# Changing a nanobody against SUMO, side chain by side chain

A glutamate sits on a helix of our target, the small ubiquitin-related modifier (SUMO), and the CDR3 loop of our starting nanobody gathers around it. Nearby, the nanobody's CDR2 runs along a SUMO strand and reaches into the groove between strand and helix. Every structure and outcome I describe is computed by a model, and none is measured.

Here is the target: MADEKPKEGVKTENDHINLKVAGQDGSVVQFKIKSHTPLSKLMKAYCERQGLTTRQIRFRFDGQPINETDTPAQLEMEDEDTIDVFQQQTGGLISWCIKKIRV

Here is the starting nanobody: EVKLVESGGGLVQPGGSLRLSCAASGRDFSFDTMGWYRQTPGKQRDLVAGILDDVVFMYGDSVKGRFTISRDNTKNTVYLQMNSLKPEDTAVYYCAASNIDSDGRILSEYWGQGTQVTVSS

Folding the sequences together gives this model.
Amino acid sequence: MADEKPKEGVKTENDHINLKVAGQDGSVVQFKIKSHTPLSKLMKAYCERQGLTTRQIRFRFDGQPINETDTPAQLEMEDEDTIDVFQQQTGGLISWCIKKIRV
Amino acid sequence: EVKLVESGGGLVQPGGSLRLSCAASGRDFSFDTMGWYRQTPGKQRDLVAGILDDVVFMYGDSVKGRFTISRDNTKNTVYLQMNSLKPEDTAVYYCAASNIDSDGRILSEYWGQGTQVTVSS
């Protein structure tokens, strides 16, 4: 019995996938990224937009931490998958905004 | 020196389209974060679309599927194709380029002067 499953990647080998990055505040940033691109590039781009550094937030996929060298292909991400972002609570000032309000 | 000049803004009816251009000069931007931001009076600038290394594309949730960022490295120009425009898209649109370090700290940042987009019947 031949089990010759057609490759789902027959469309393209370096095709982009769409990913959502969801914050705890309900915000969503839409990403389009090639499946072999290190997710560290997505993380840096997200942090630049938010005025944060990668040390101030955590990225999770399916509840698991994302490492900087992981790629969408390695994590078997599919189109329209969601990455969750959690801000770290260290010392009480956990704002992606650069604004600190002195009260 | 680095310079960003936006063009292509204007008045358009709802449902219409515009294409913004950002002509950059001074160096190659292929490895910088470049993008479009928009601002309405009294609000901070919001991300509209961004591009990094031609491999990462970012969009604000409200414009996904309607706007497309692209880059032509032979012309050192970044484009924003805006389709299905809505009155809520009315804003000043700014082109920006950022060079960041490995920690995400902005080392240099450049902004254009902005181009007005007005969506109104």
């Amino acid at each position: 019995m031949a089990d010759e499953k057609p490759k789902e990647g027959v469309k393209t080998e370096n095709d982009h996938i769409n990913l959502k990055v969801a914050g705890q505040d309900g915000s969503v940033v839409q990403f389009k990224i090639k499946s072999h691109t290190p997710l560290s590039k997505l993380m840096k781009a997200y942090c630049e937009r938010q005025g944060l550094t990668t040390r101030q937030i955590r990225f999770r996929f399916d509840g698991q931490p994302i490492n900087e060298t992981d790629t969408p292909a390695q994590l078997e991400m599919e189109d329209e998958d969601t990455i969750d972002v959690f801000q770290q609570q260290t010392g009480g000032l956990i704002s992606w905004c650069i604004k600190k309000i002195r009260v | 020196e680095v310079k960003l000049v936006e063009s292509g803004g204007g008045l358009v009816q709802p449902g219409g389209s515009l294409r913004l251009s950002c002509a950059a000069s001074g160096r190659d931007f292929s490895f910088d974060t470049m993008g479009w931001y928009r601002q309405t009076p009294g609000k901070q600038r919001d991300l509209v679309a961004g591009i990094l290394d031609d491999v990462v594309f970012m969009y604000g949730d409200s414009v996904k599927g309607r706007f497309t960022i692209s880059r032509d490295n032979t012309k050192n120009t970044v484009y924003l194709q805006m389709n299905s425009l809505k009155p809520e898209d009315t804003a000043v649109y700014y082109c920006a380029a950022s060079n960041i370090d490995s920690d995400g700290r902005i080392l240099s940042e450049y902004w254009g002067q902005g181009t007005q987009v007005t969506v109104s019947s």

Residues are numbered sequentially along each chain, without an antibody numbering scheme. That glutamate is the target's Glu48, and every change is in the binder.

1. We begin with T33S in CDR1 and L107I in CDR3. Thr33 only grazes the target's Glu48, and Leu107 has no lasting contact with SUMO. The pair comes out far ahead of the start in the prediction, and both changes carry forward. Ser33 hydrogen-bonds to the target's Glu48 and Arg49, and the binder's Tyr37 now rests against that arginine. Ile107 still finds no steady partner. Losing threonine's methyl may let the hydroxyl line up better, though the two changes are not tested apart.

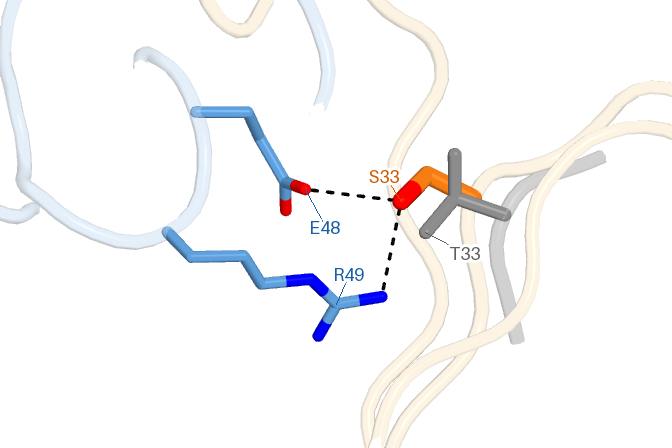
T33S beside the target's Glu48 and Arg49, with the old side chain gray, the new one orange and target residues blue. Dashes in these pictures mark polar contacts in a single prediction; the text counts only contacts that most of the models share.

2. Take I100R in CDR3, where the isoleucine lies against the target's Lys44 and Glu48. The prediction puts it behind the best design so far. Arginine forms a salt bridge with Glu48 but leaves Lys44, and the losses elsewhere include the salt bridge from the binder's Asp103 to the target's Arg55. The new charge pair apparently does not repay what it disturbs.

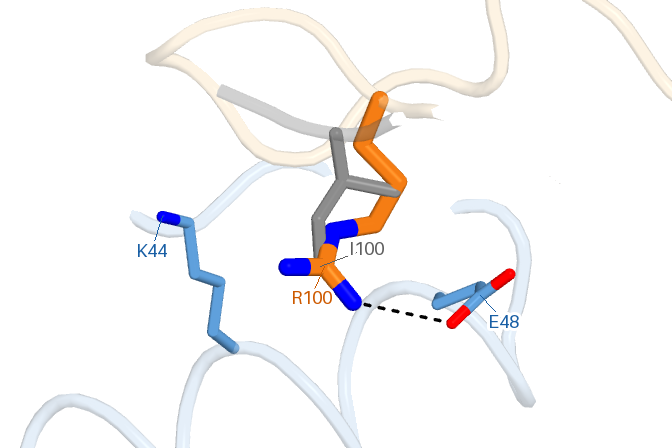
I100R with the target's Lys44 and Glu48.

3. S33N replaces the CDR1 serine that hydrogen-bonds to the target's Glu48 and Arg49. This comes out far behind in the prediction. Asparagine bonds only to Glu48, and the binder's Leu52 loses touch with the target's Lys44. Since both threonine and asparagine are larger than serine, I suspect that space here is tight.

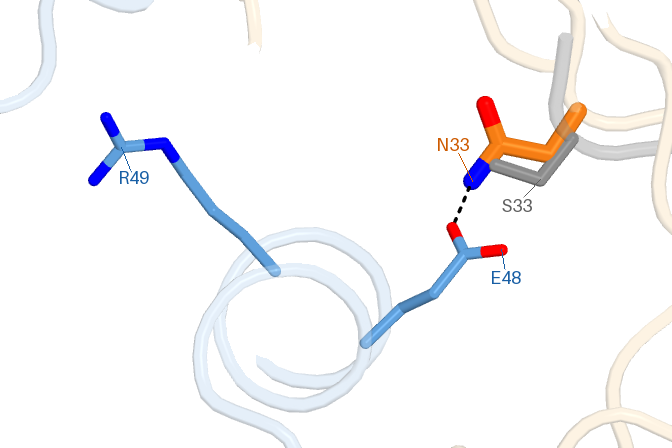
S33N with the target's Glu48 and Arg49.

4. Now consider D103G in CDR3. The aspartate hydrogen-bonds to the target's Thr54, pairs backbones with it, and lies against Arg55 in a salt bridge. In the prediction, glycine falls behind. Only the backbone bond survives, which suggests that the acidic side chain does useful work beside this basic residue.

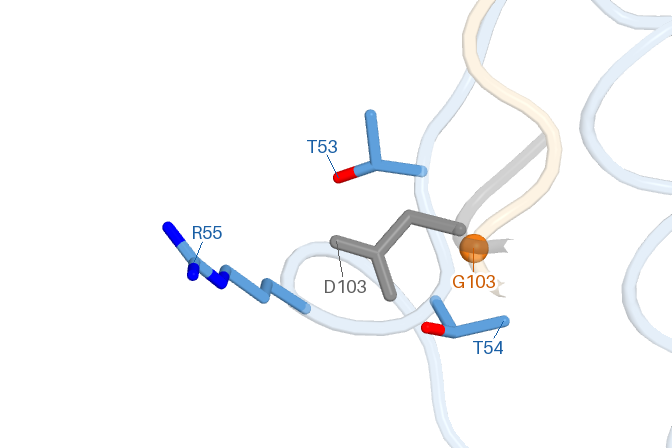
D103G with the target's Thr53, Thr54 and Arg55.

5. Over in CDR2 we have F57N. Phe57 makes a backbone hydrogen bond with the target's Lys32 and also leans on that residue. The variant lands far behind in the prediction. Asparagine keeps the bond and loses the packing, probably because a small amide cannot cover lysine's hydrocarbon stem as a ring can.

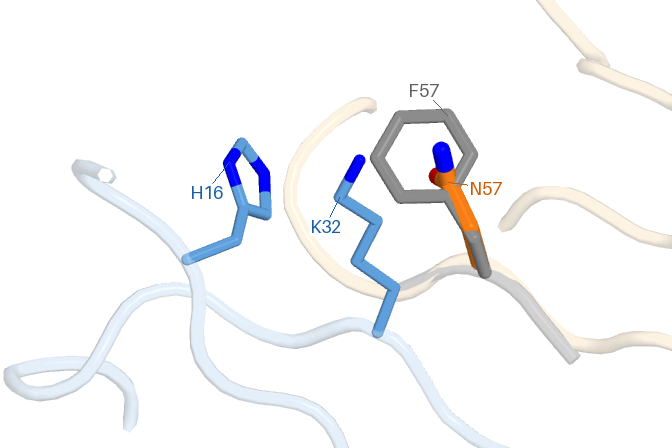
F57N with the target's His16 and Lys32.

6. This trial combines V55W in CDR2 with Y110W in CDR3. Val55 pairs backbones with the target's Lys34 and touches both Lys34 and Thr37, while Tyr110 has no stable contact. Together they come out behind in the prediction. Trp55 repeats valine's contacts and Trp110 adds none, but the binder's Ser33 and Tyr37 let go of the target's Arg49. Added bulk at either position may disturb the fit against the helix.

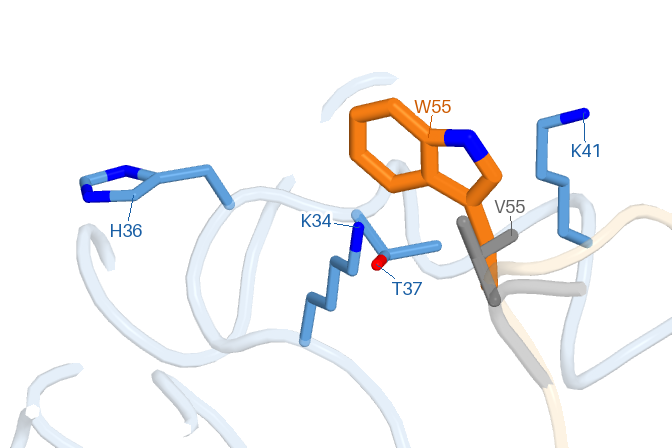
V55W with the target's Lys34, His36, Thr37 and Lys41.

7. Next come S33T and, in CDR2, M58Q. Ser33 bonds to the target's Glu48 and Arg49, and Met58 nestles among its Phe31, Ala45 and Arg49. The prediction places the pair far behind, and the model cannot settle on how the proteins meet. A polar amide plausibly suits methionine's largely greasy niche poorly, but restoring Thr33 could also account for the loss.

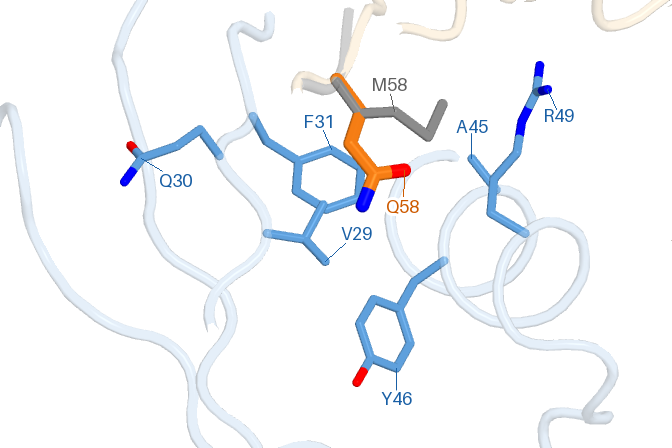
M58Q laid onto the earlier design's pose, with the target's Val29, Gln30, Phe31, Ala45, Tyr46 and Arg49.

8. What about Y59T? This CDR2 tyrosine holds the target's Gln30 through a backbone hydrogen bond. The variant comes out about level in the prediction and is not kept. The binder shifts, Thr59 meets the target's Val29, and the binder's Val55 takes over from Val56 against the target's Phe31 and Ile33. Ser33 also loses its bond to the target's Arg49. One valine standing in for another may cushion the move.

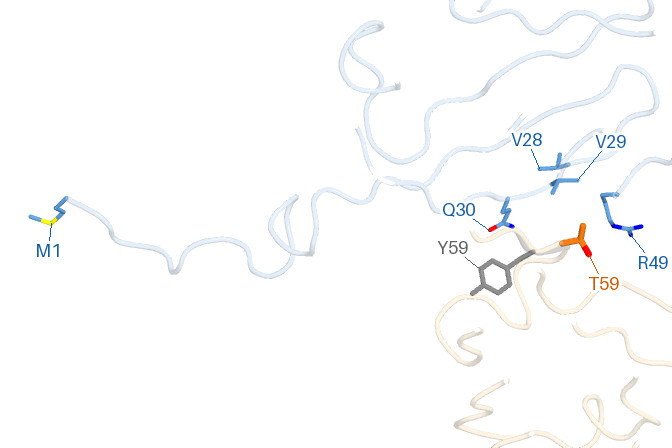
Y59T with the target's Met1, Val28, Val29, Gln30 and Arg49.

9. V56Y and D103I arrive together. Val56, in CDR2, sits against the target's Phe31, Ile33 and Lys41, and Asp103 holds its Thr54 and Arg55. This design trails far behind in the prediction. The nanobody docks differently, with Tyr56 on the target's Gln89 and Ile103 just skimming Gly23, Gln24 and Gly26. Tyrosine may overfill the groove while isoleucine removes a charged anchor, and we cannot divide the blame.

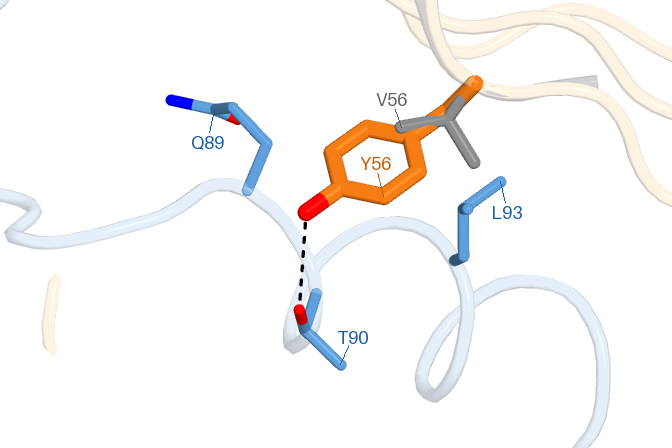
V56Y with the target's Gln89, Thr90 and Leu93, the old binder laid onto the new pose.

10. Here both changes are in CDR2, D54K and F57D. Asp54 brushes the target's Lys34, and Phe57 lies along Lys32, bonded to its backbone. The pair comes out far behind in the prediction, with no reliable arrangement from which to read contacts. Losing the ring is a likely cause, given F57N, though the new lysine might also repel the target's Lys34.

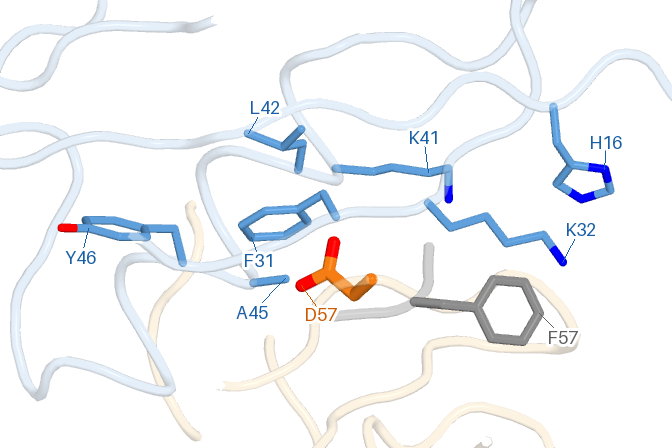
F57D laid onto the earlier design's pose, with the target's His16, Phe31, Lys32, Lys41, Leu42, Ala45 and Tyr46.

11. F57Y changes that same partner of the target's Lys32. The prediction has it roughly even with the best design so far, and phenylalanine stays. Tyrosine preserves both the backbone bond and the packing, and a salt bridge appears between the binder's Glu109 and the target's Arg102. Set beside asparagine and aspartate, this suggests that the aromatic ring is what matters.

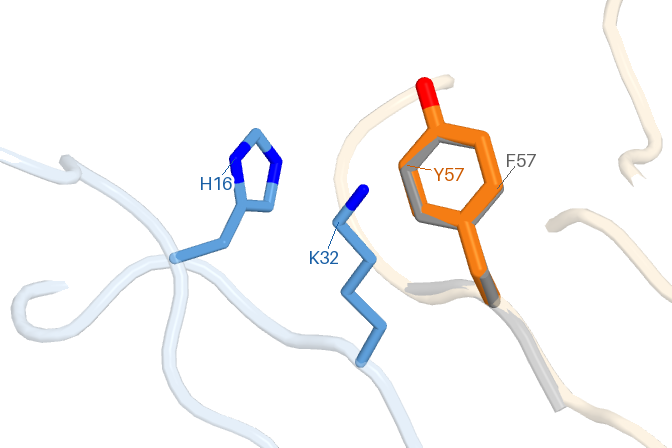
F57Y with the target's His16 and Lys32.

12. Now we pair Y59P with D103E. Tyr59 bonds to the backbone of the target's Gln30, and Asp103 engages its Thr54 and Arg55. The result is neither ahead nor behind in the prediction, and neither change is kept. Proline, which has no backbone NH, loses the Gln30 bond, and the binder shifts, with Val55 again replacing Val56 in the groove. Glu103 retains the backbone bond and the salt bridge, so either acid seems able to serve.

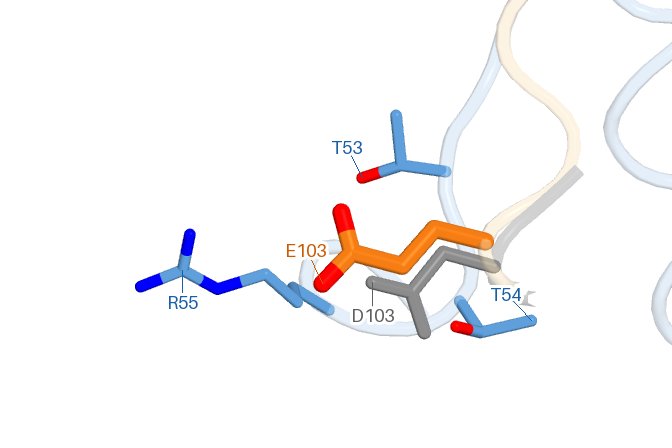
D103E with the target's Thr53, Thr54 and Arg55.

13. D28S alters a CDR1 aspartate that has no persistent contact with SUMO. It comes out ahead in the prediction and joins the best design so far. Ser28 has no steady partner either, but in CDR2, Leu52 now meets the target's Ala45, Val55 its Lys41, and Val56 its Leu42. The effect may be indirect, as the contacts do not explain how position 28 produces it.

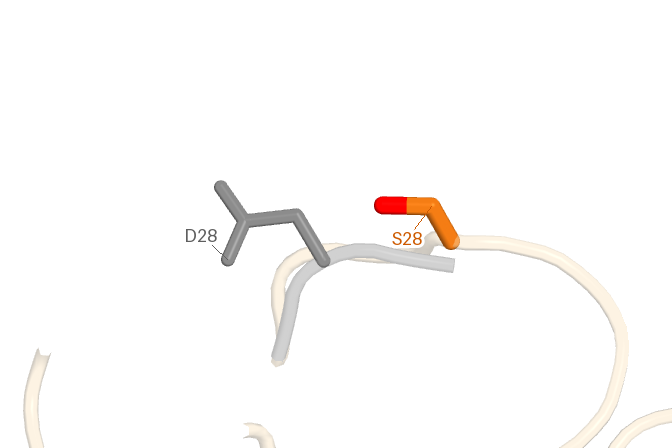
D28S, the old binder laid onto the new pose, with no target residue close enough to draw.

14. With Ser28 in place, we try D53M. This CDR2 aspartate forms a salt bridge with the target's Lys41. Methionine ends up behind in the prediction. It makes no consistent contact, so the likely cost is a charge pair lost with no packing gained.

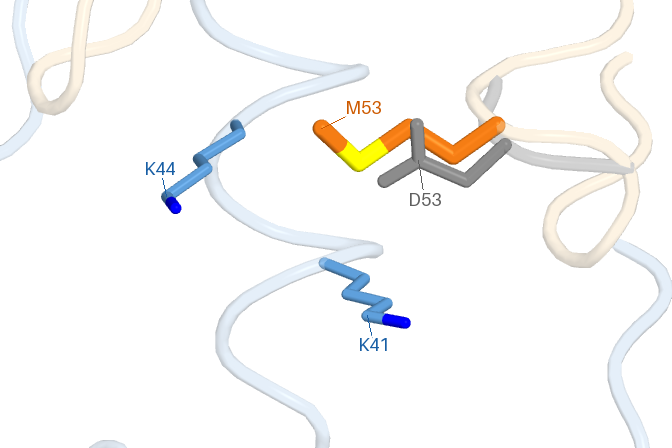
D53M with the target's Lys41 and Lys44.

15. G104N changes a CDR3 glycine that lightly touches the target's Lys44, Cys47, Glu48 and Leu52. The prediction leaves it behind the best design so far. Asn104 rests on Lys44, but its neighbor Asp103 loses its hold on the target's Thr53 and Thr54. Glycine's small size or flexibility probably lets the loop position that aspartate.

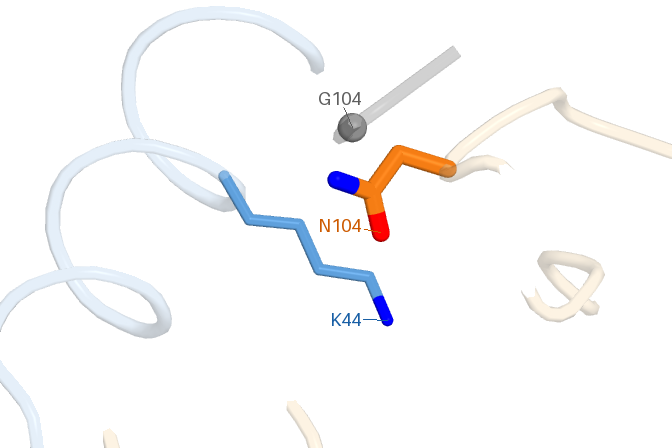
G104N with the target's Lys44, the old binder laid onto the new pose.

16. In the same loop, S102R replaces a serine in glancing contact with the target's Lys44 and Thr54. The two designs come out about even in the prediction, and serine stays. Arginine only brushes Lys44, so this position seems to contribute little.

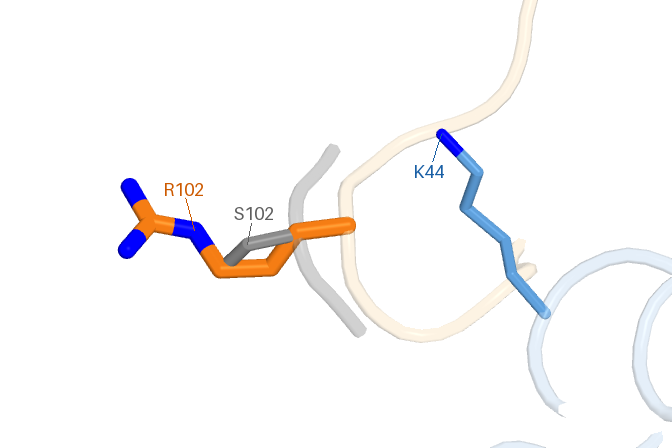
S102R with the target's Lys44.

17. Consider S98E with D103N, both in CDR3. Ser98 hydrogen-bonds to the target's Glu48, while Asp103 touches its Thr53, bonds to Thr54 and pairs with Arg55. In the prediction, the combination comes out far behind. Glu98 puts negative charge next to Glu48. Asn103 keeps the Thr54 bonds but loses the salt bridge, and the binder's Arg105 leaves the target's Thr53. Added repulsion and lost attraction probably both contribute, though this trial cannot separate them.

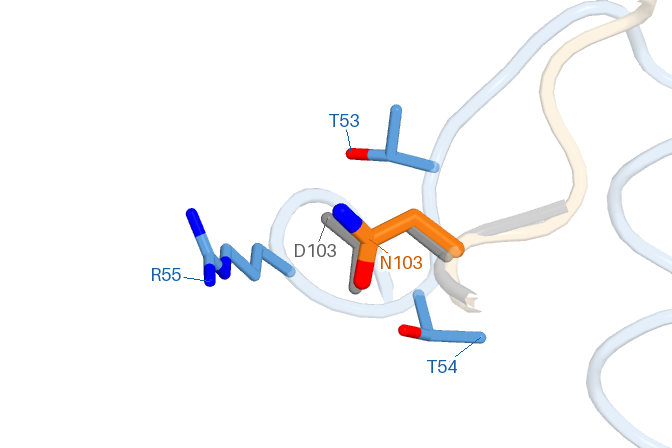
D103N with the target's Thr53, Thr54 and Arg55.

The best design overall is the one from trial 13, carrying D28S, T33S and L107I. It comes out far ahead of the start in the prediction, and its interface is confidently modelled.

Here is its sequence: EVKLVESGGGLVQPGGSLRLSCAASGRSFSFDSMGWYRQTPGKQRDLVAGILDDVVFMYGDSVKGRFTISRDNTKNTVYLQMNSLKPEDTAVYYCAASNIDSDGRIISEYWGQGTQVTVSS

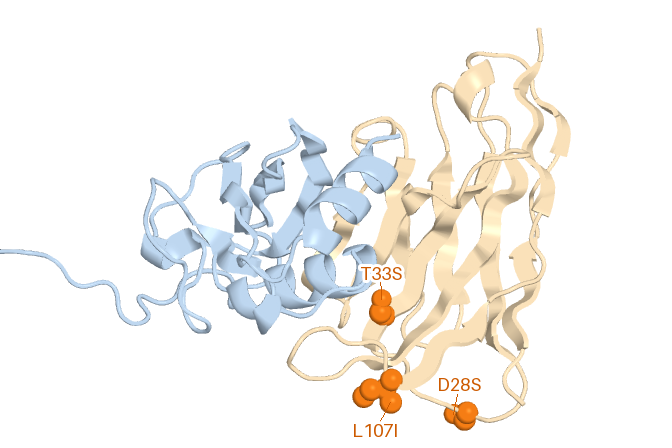
The whole final complex, with the target pale blue, the binder pale orange and the side chains that differ from the start as orange spheres.

So what does SUMO want from a binder? Along its strand, the predictions favor a CDR2 that pairs backbones with the target and lays an aromatic ring, Phe or Tyr at position 57, on the target's Lys32. They appear to favor modest hydrophobic side chains like Val56 and Met58 around the target's Phe31, although those are changed only in pairs. They also favor acids opposite basic residues: the binder's Asp53 for the target's Lys41, and Asp or perhaps Glu at 103 for its Arg55.

Around the target's Glu48, the predictions favor small hydrogen-bond donors, the binder's Ser33 and probably Ser98, with Ile100 for packing and Gly104 in the loop. Serine fares better than aspartate at binder position 28, for unclear reasons, while positions 59 and 102 tolerate the changes tried. For predicted binding, avoid losing the ring at 57, removing the acid at 53 or 103, or enlarging 33 or 104. On the less certain evidence of paired changes, also avoid bulky or polar residues in the groove and negative charge facing Glu48.